# Mutating a minibinder against a putative acetyltransferase

The target was a putative acetyltransferase from Alphaproteobacteria.

Target sequence: MAETRIRPARPEEAAALTALAVRSKGHWPYDETMMAVFRRTIVITAEDIAAHCVLVHETAGVADGVAVLIAHGEEAELDHLWVDPPAIGLGVGKRLFQAVAEQAKRAGAVRIVLNSDPYAEAFYGKLGAVRIGDHPVAEIPDRILPRMAFSLGGG

Starting binder sequence: MADFEFVRAELEPLGPPDSGSDEYVVHVFYRLQGFPELRRIQVDKRPGETDDEAKARGARELAELLEAVYRKYG

Here is the predicted structure of the unmutated complex.
């Protein structure tokens, strides 16, 4: 059984984590026009890693998931949550979400908000998130992302 | 129609400053008609491009991308 862990990202991993995010997005059956947009808009920078809570999941020492959490006082934004396609279905996303939720609580947040990929809405719903609205995607006419919130309890 | 305003392009190095890497990404900033937020795409700088050439290509790729999206979904 492969050993797993979650650790902070290192700034020199920015390009590799961005590539992981793009591979993860490509797991869904998006057409090439959509993928061309995603390849150019999905990015995790060294600045993100330095400024925010960026956690990496490893299996047997190999990074296979990443989450980026941006704290805004009582609210935290889950800006990224990606699982490398070979690791999908192995609990990586849930473990990463739980880890960033603990960090959000420590930072004083009472909820996490996010704009979900439509294909991921059910995943967040099973974790206890609820849809609180819609986020239109300016570049892609008629594309609307579920805006979701996860209560962290108490505050 | 995908009316947009180019705002600026910026280069960001991909590696640590002392890595010896000359790899860069180009961030191209723009606004869409009817949406006040500053938006961004990124493209890789190509080997042999000057900074100005990479910025100009990034701006062209933005325009081409937005036109393709408008043609497909607009």
């Amino acid at each position: 059984m492969a050993e797993t862990r979650i650790r902070p990202a290192r700034p020199e991993e920015a390009a590799a984590l961005t590539a992981l995010a793009v591979r993860s997005k490509g797991h869904w059956p998006y057409d090439e026009t959509m993928m061309a947009v995603f390849r150019r808009t999905i990015v995790i920078t060294a600045e993100d890693i330095a400024a925010h809570c960026v956690l990496v999941h490893e299996t047997a020492g190999v990074a296979d998931g990443v989450a980026v959490l941006i704290a805004h006082g009582e609210e935290a934004e889950l800006d990224h949550l990606w699982v490398d396609p070979p690791a999908i279905g192995l609990g990586v996303g849930k473990r990463l979400f739980q880890a960033v939720a603990e960090q959000a609580k420590r930072a004083g947040a009472v909820r996490i908000v996010l704009n979900s990929d439509p294909y991921a809405e059910a995943f967040y719903g099973k974790l206890g998130a609820v849809r609180i609205g819609d986020h239109p995607v300016a570049e892609i006419p008629d594309r609307i992302l579920p805006r979701m919130a996860f209560s962290l309890g108490g505050g | 129609m995908a009316d947009f305003e180019f705002v600026r392009a910026e280069l960001e190095p991909l590696g640590p400053p002392d890595s010896g890497s000359d790899e860069y990404v180009v961030h191209v900033f723009y606004r869409l008609q009817g949406f006040p937020e500053l938006r961004r795409i990124q493209v890789d700088k190509r080997p042999g491009e000057t900074d100005d050439e990479a910025k100009a290509r990034g701006a062209r790729e933005l325009a081409e991308l937005l036109e393709a999206v408008y043609r497909k979904y607009g």

All structures and effects described here were predicted by computation and judged at the binding interface, not measured.

## Trial 1: V69H

Binder V69, in helix 1, rested against target I140 and was mutated to histidine. Computed binding went down, and the starting design remained the running best. The variant could not be placed reliably on the target. A bulky, polar ring may have fitted poorly beside the hydrophobic I140.

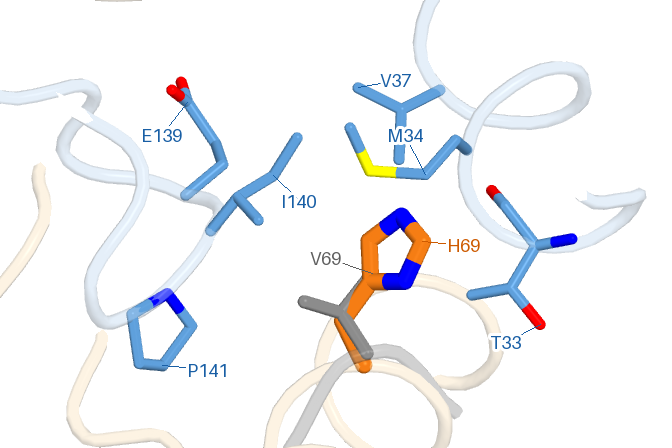
V69H laid onto the earlier design's pose, with the old side chain in gray, the new one in orange and target residues, including V37, I140 and P141, in blue. The close-ups each come from a single predicted structure, whose polar contacts are dashed; the text follows the consensus of the predictions, so the two can differ.

## Trial 2: R39H

In strand 3, binder R39 lay against target A138 and formed a salt bridge with E139. Histidine in its place was predicted to be tolerated, but brought no gain and was not kept. H39 only grazed both residues, and binder Y30 lost its packing against E139. The salt bridge apparently contributed little, as is common when water competes for the charges.

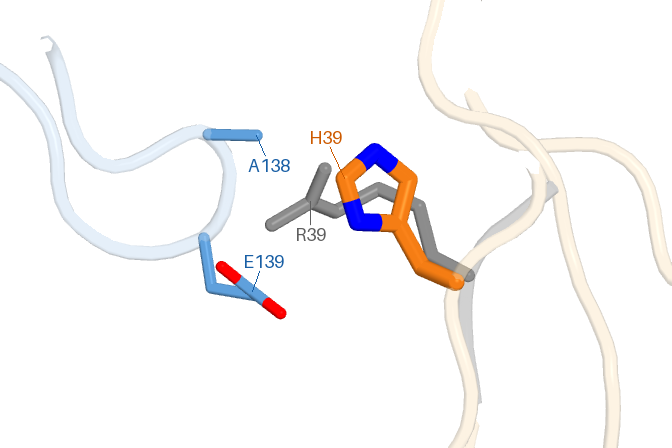
R39H beside target A138 and E139.

## Trial 3: L65Q

Glutamine replaced binder L65, a helix 1 residue touching target A36, V37 and R40. Computed binding held about level, and leucine stayed. Q65 kept the V37 contact and hydrogen-bonded to target R40, while binder Y30 lost its contacts with E139 and binder Y73 left I140. The new polar bond may have offset these losses.

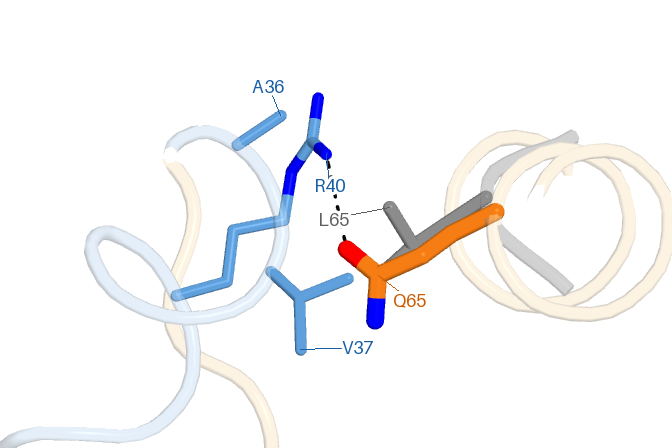
L65Q with target A36, V37 and R40.

## Trial 4: V69Y

Binder V69, the helix residue against target I140, was next changed to tyrosine. The mutation was predicted to be damaging and was discarded. No dependable bound arrangement emerged. Taken with the histidine result, this suggested that the site had too little room for a ring.

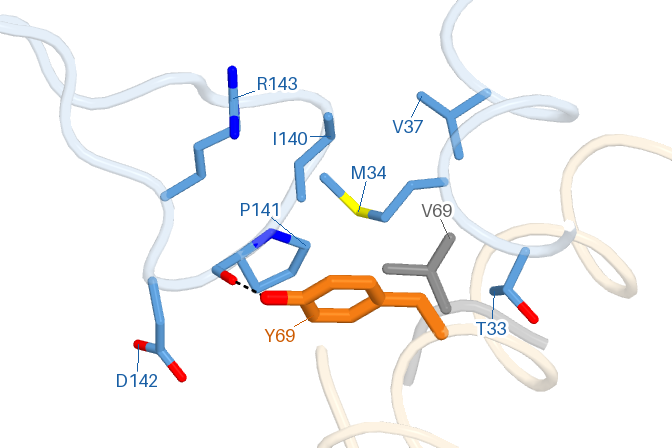
V69Y among target residues including T33, M34, I140 and P141.

## Trial 5: L65V and K72R

Two helix 1 residues of the binder changed together: L65, which touched target A36, V37 and R40, became valine, and K72, which paired with target D31 and touched T33, became arginine. Computed binding went down, so neither was kept. The modelled complex was too uncertain to read. Valine's shorter reach and lower helix propensity, or arginine's different geometry, could each have been responsible.

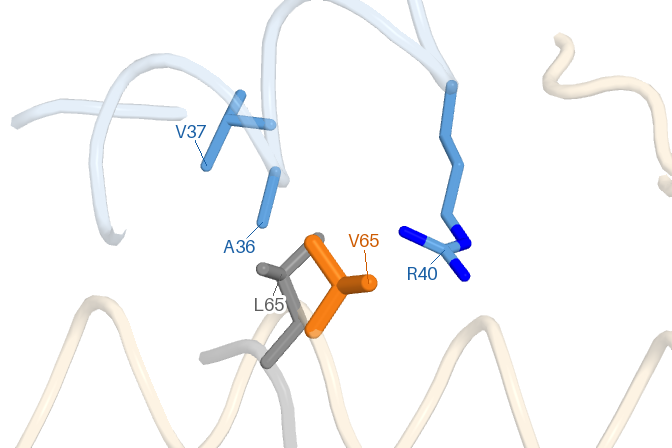
L65V near target A36, V37 and R40.

## Trial 6: I41K

Binder I41, in strand 3, leaned on target R40. Its mutation to lysine was predicted to be damaging, leaving the running best unchanged. The variant found no convincing position on the target, plausibly because a branched hydrophobic side chain had given way to a positive charge beside an arginine.

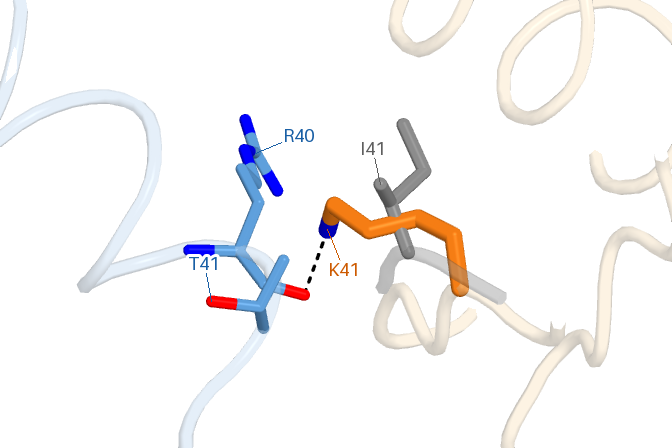
I41K with target R40 and T41.

## Trial 7: F35T

Threonine replaced binder F35, whose ring reached from strand 3 to target A138. Computed binding scarcely moved, and the mutation was not adopted. T35 made no lasting target contact, and binder Y30 and L32 stopped packing against target E139. The aromatic contact therefore seemed dispensable.

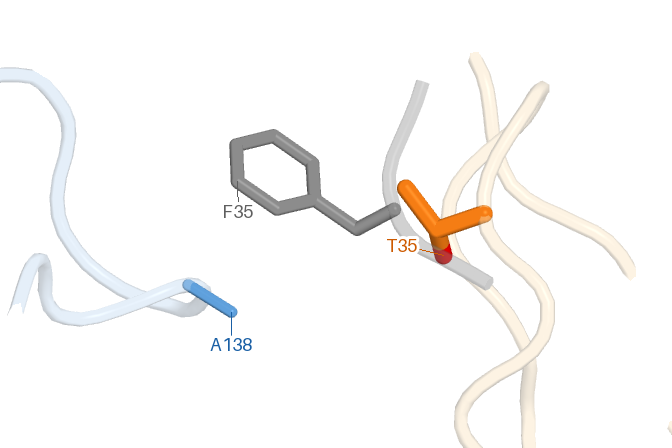
F35T near target A138.

## Trial 8: I41N and K72Q

Binder I41, against target R40, became asparagine, while binder K72, salt-bridged to target D31 and touching T33, became glutamine. The pair was predicted to be damaging and was dropped. The binding geometry could not be established. Loss of hydrophobic packing at position 41 would also fit the I41K result, but removing the charge opposite D31 may have mattered too.

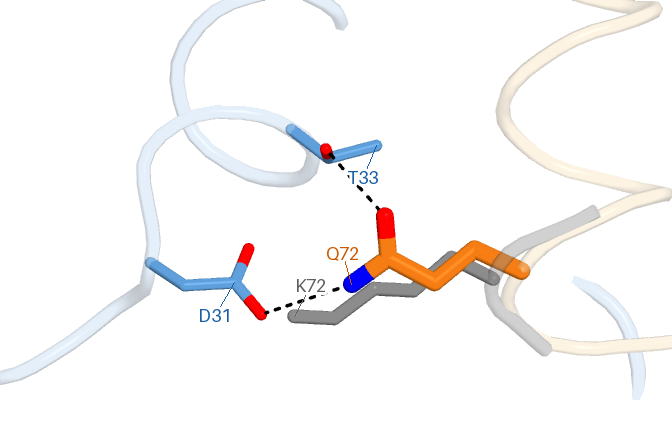
K72Q with target D31 and T33.

## Trial 9: E12F and Q42E

Binder E12, in strand 1 and just within reach of target T45, became phenylalanine. Binder Q42, in strand 3, which touched target V43 and shared a backbone hydrogen bond with target R40, became glutamate. The pair was predicted to be tolerated, without displacing the running best. F12 merely brushed target E47, and E42 kept both of glutamine's contacts, consistent with the lack of change.

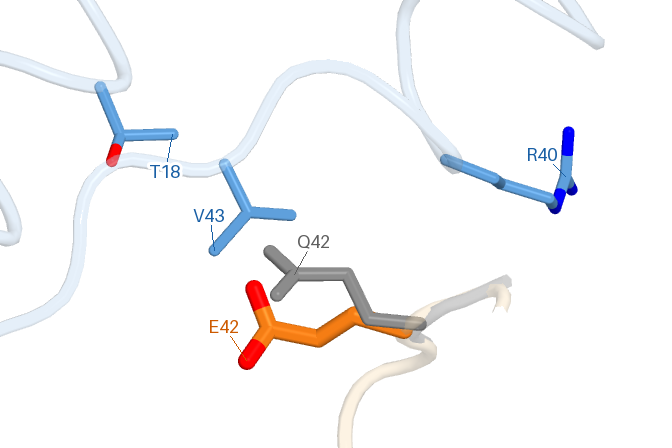
Q42E with target T18, R40 and V43.

## Trial 10: Q42A

Binder Q42, with its backbone bond to target R40 and its contact with target V43, was cut back to alanine. Computed binding went up, and Q42A entered the running best. The backbone bond survived, while the V43 contact disappeared. The position seemed to work through its main chain, which a small side chain may have allowed to settle more easily against the target.

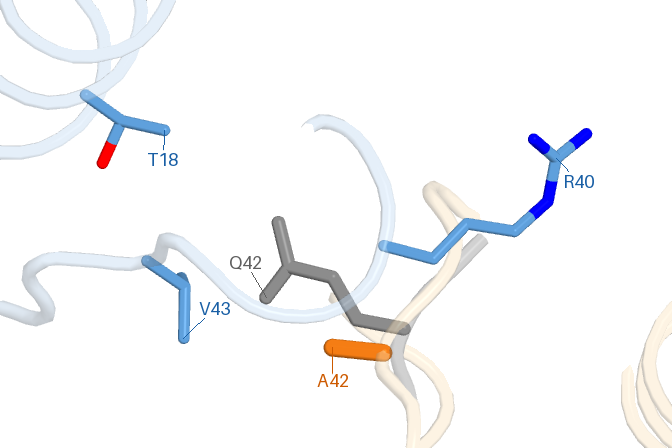
Q42A with target T18, R40 and V43.

## Trial 11: H27K

Binder H27, in strand 2, had no persistent contact with the target. Lysine there was predicted to be advantageous and was carried forward with Q42A. K27 also stayed clear of the target, but binder R40 gained a hydrogen bond to the backbone of target T41, and binder V69 eased away from I140. The benefit was probably indirect, perhaps through added positive charge near an acidic part of the target.

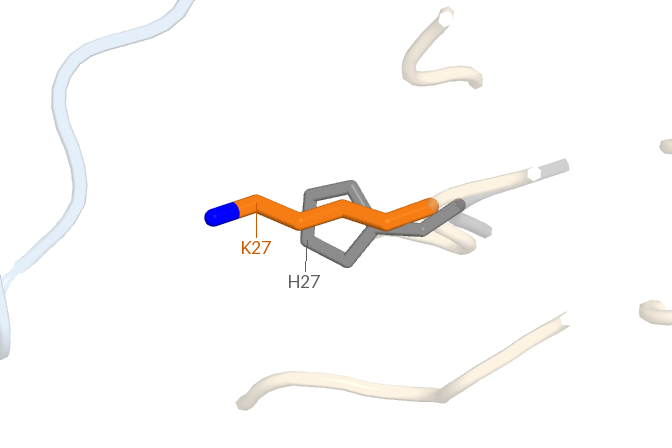
H27K, with no target residue close enough to be drawn.

## Trial 12: R40I

The binder's own R40, in strand 3 and now bonded to the backbone of target T41, was mutated to isoleucine. Computed binding went down, and arginine was retained. I40 only skimmed target R40 and T41. Its side chain could not donate a hydrogen bond, and new packing of binder L66 and V69 against target E139 and I140 apparently did not compensate.

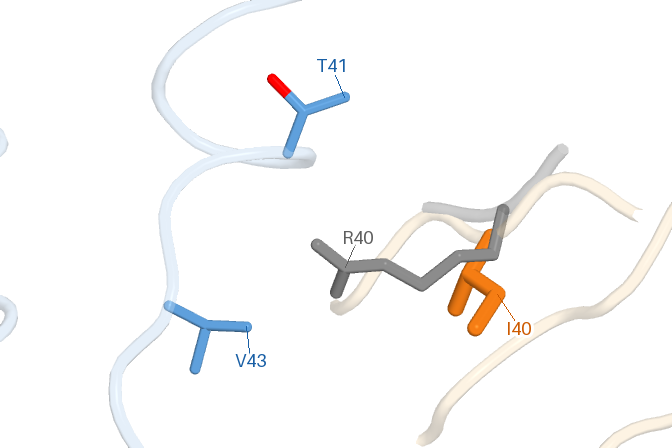
Binder R40I beside target T41 and V43.

## Trial 13: V25A

Alanine replaced binder V25, a strand 2 residue in marginal contact with target V43. The mutation was predicted to be severely damaging and was rejected. A25 had no stable target contact, while binder Y73 gained one with P141. These contacts did not explain so large a loss; valine, which favors β-strands, may have supported the binder's sheet.

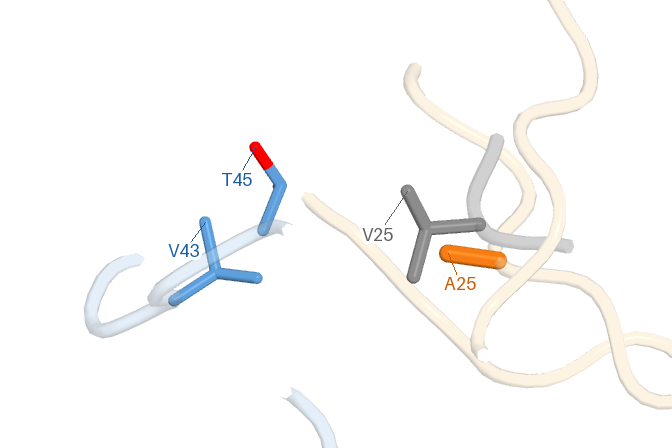
V25A near target V43 and T45.

## Trial 14: E61A

Binder E61, in helix 1, formed a salt bridge with target R40. With alanine in its place, computed binding went down, so glutamate stayed. A61 no longer engaged the target, although binder V69 regained its contact with I140. Unlike the salt bridge removed in trial 2, this charge pair appeared to matter.

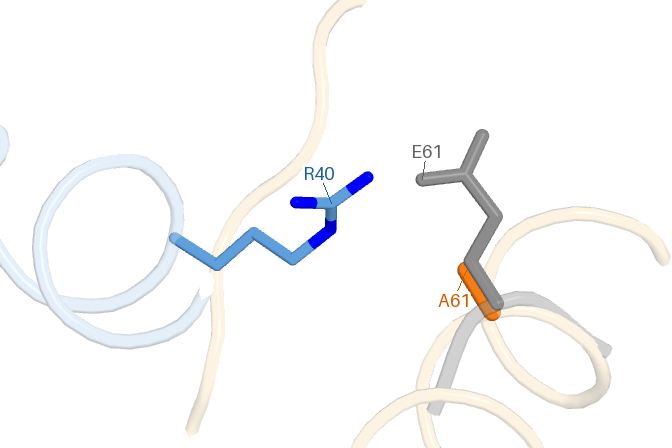
E61A opposite target R40.

## Trial 15: R39Q and V69A

Binder R39, touching target A138 and paired with E139, became glutamine. Binder V69, by now only loosely touching target T33, V37, E139 and I140, became alanine. Together they were predicted to be advantageous, and both joined the running best.

Q39 kept the A138 contact without the salt bridge, and A69 made only glancing contacts. Binder F35 gained packing against target P136 and V137, and binder L66 met E139 as L32 left it. A smaller residue at 69 may have let the helix seat better, in keeping with the histidine and tyrosine results, but neither mutation was tested alone.

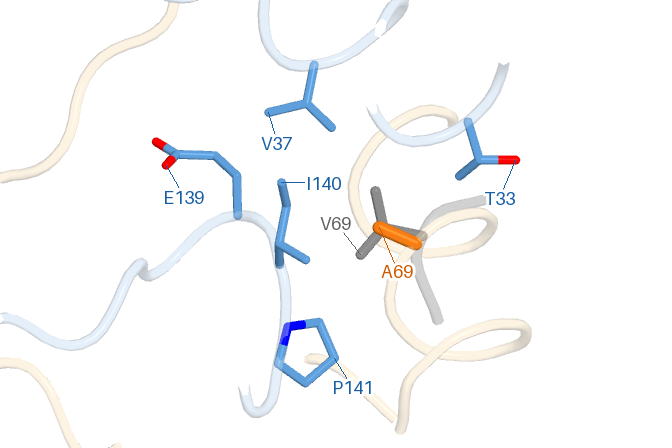
V69A among target T33, V37, E139, I140 and P141.

## Trial 16: K45R

Binder K45, a loop residue with no regular partner on the target, was exchanged for arginine. Computed binding went down, and the running best stood. R45 found no partner either, while binder P16 lost its contact with target A46 and binder R40 its bond to T41. How the mutation caused these losses elsewhere was unclear.

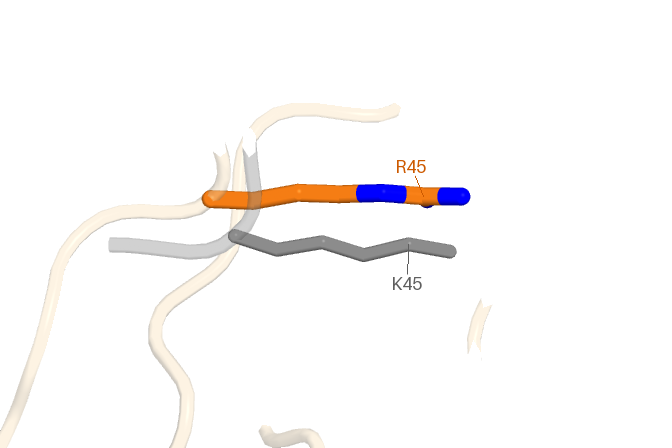
K45R, with no target residue near enough to be shown.

## Trial 17: L32V and V43Q

Binder L32, in strand 2 against target A138, became valine, and binder V43, in strand 3 against target R40, became glutamine. The combination was predicted to be damaging and was set aside. Both contacts persisted, and Q43 added a hydrogen bond to target R40, but binder P16 and R40 again lost their links to target A46 and T41. Either mutation may have shifted the binder at a cost greater than the local gain.

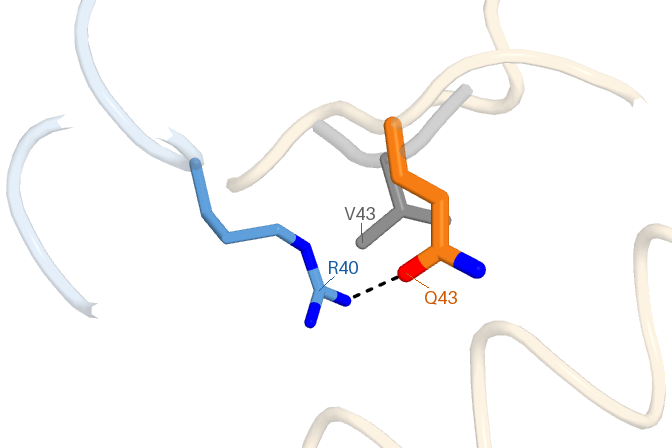
Binder V43Q beside target R40.

## Trial 18: F35K

Binder F35, now lying against target P136, V137 and A138, was mutated to lysine. Computed binding went up, and the variant became the running best.

K35 held no consistent target contact. Binder V25 gained packing against target V43, and binder L32 against E139, while binder E37 came close to the like-charged E139. Binder L14, Q39 and R40 lost contacts with target A14, A138 and T41, respectively. These mixed changes gave no clear explanation. Since threonine had brought no gain in an earlier background, lysine's charge near the target's acidic loop may have helped more than removal of the ring.

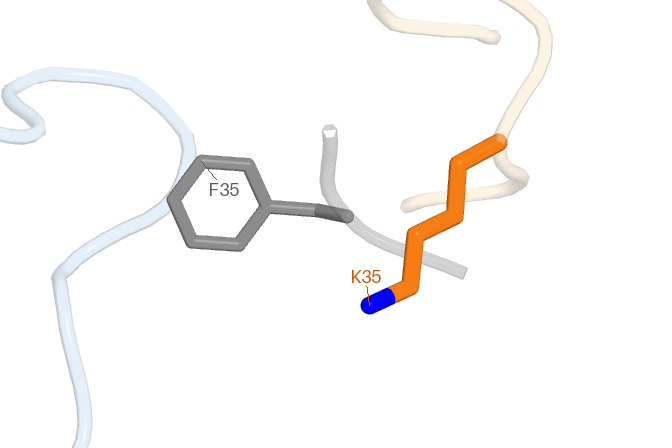
F35K, with the old binder laid onto the new pose and no target residue close enough to be drawn.

## The final design and what the target favors

The best design carried H27K, F35K, R39Q, Q42A and V69A. Its computed binding was far better than that of the start, and its interface was predicted with confidence.

Final binder sequence: MADFEFVRAELEPLGPPDSGSDEYVVKVFYRLQGKPELQRIAVDKRPGETDDEAKARGARELAELLEAAYRKYG

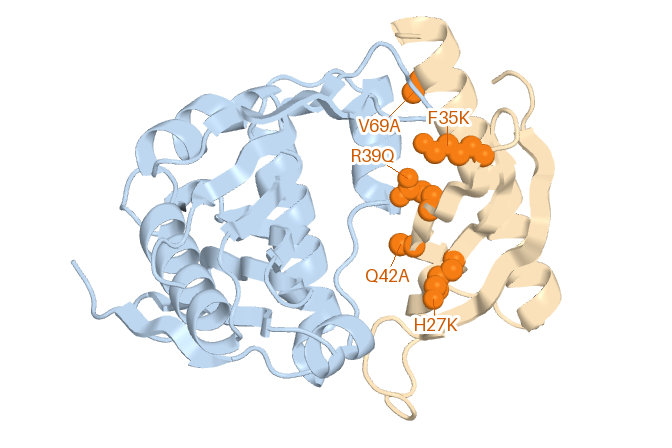
The whole final complex, with the target in pale blue, the binder in pale orange and side chains that differ from the start as orange spheres.

The predictions favored a binder that surrounded target R40, with an acidic residue at 61, a hydrophobic one at 41 and a backbone hydrogen bond from a small residue at 42. Leucine or glutamine served at 65. The binder's own position 40 favored arginine over isoleucine; in the final model it bonded to the backbone of target V43 and paired with D48. Binder V25, whose truncation was the costliest mutation, lay against target V43 and T45.

Along the helix, the favored design kept K72 and Y73 against target D31 and T33, with a small residue at 69 facing I140. Binder Y30, L32 and L66 met target E139, which did not need a salt bridge from position 39. Lysines at binder positions 27 and 35 improved computed binding without lasting contacts of their own.

The predictions disfavored rings at binder position 69, lysine at 41, alanine at 25 or 61, and even the conservative K45R. They also argued against counting on any single new contact, since a variant that added a hydrogen bond to target R40 fared worse, while one that gave up aromatic packing fared better.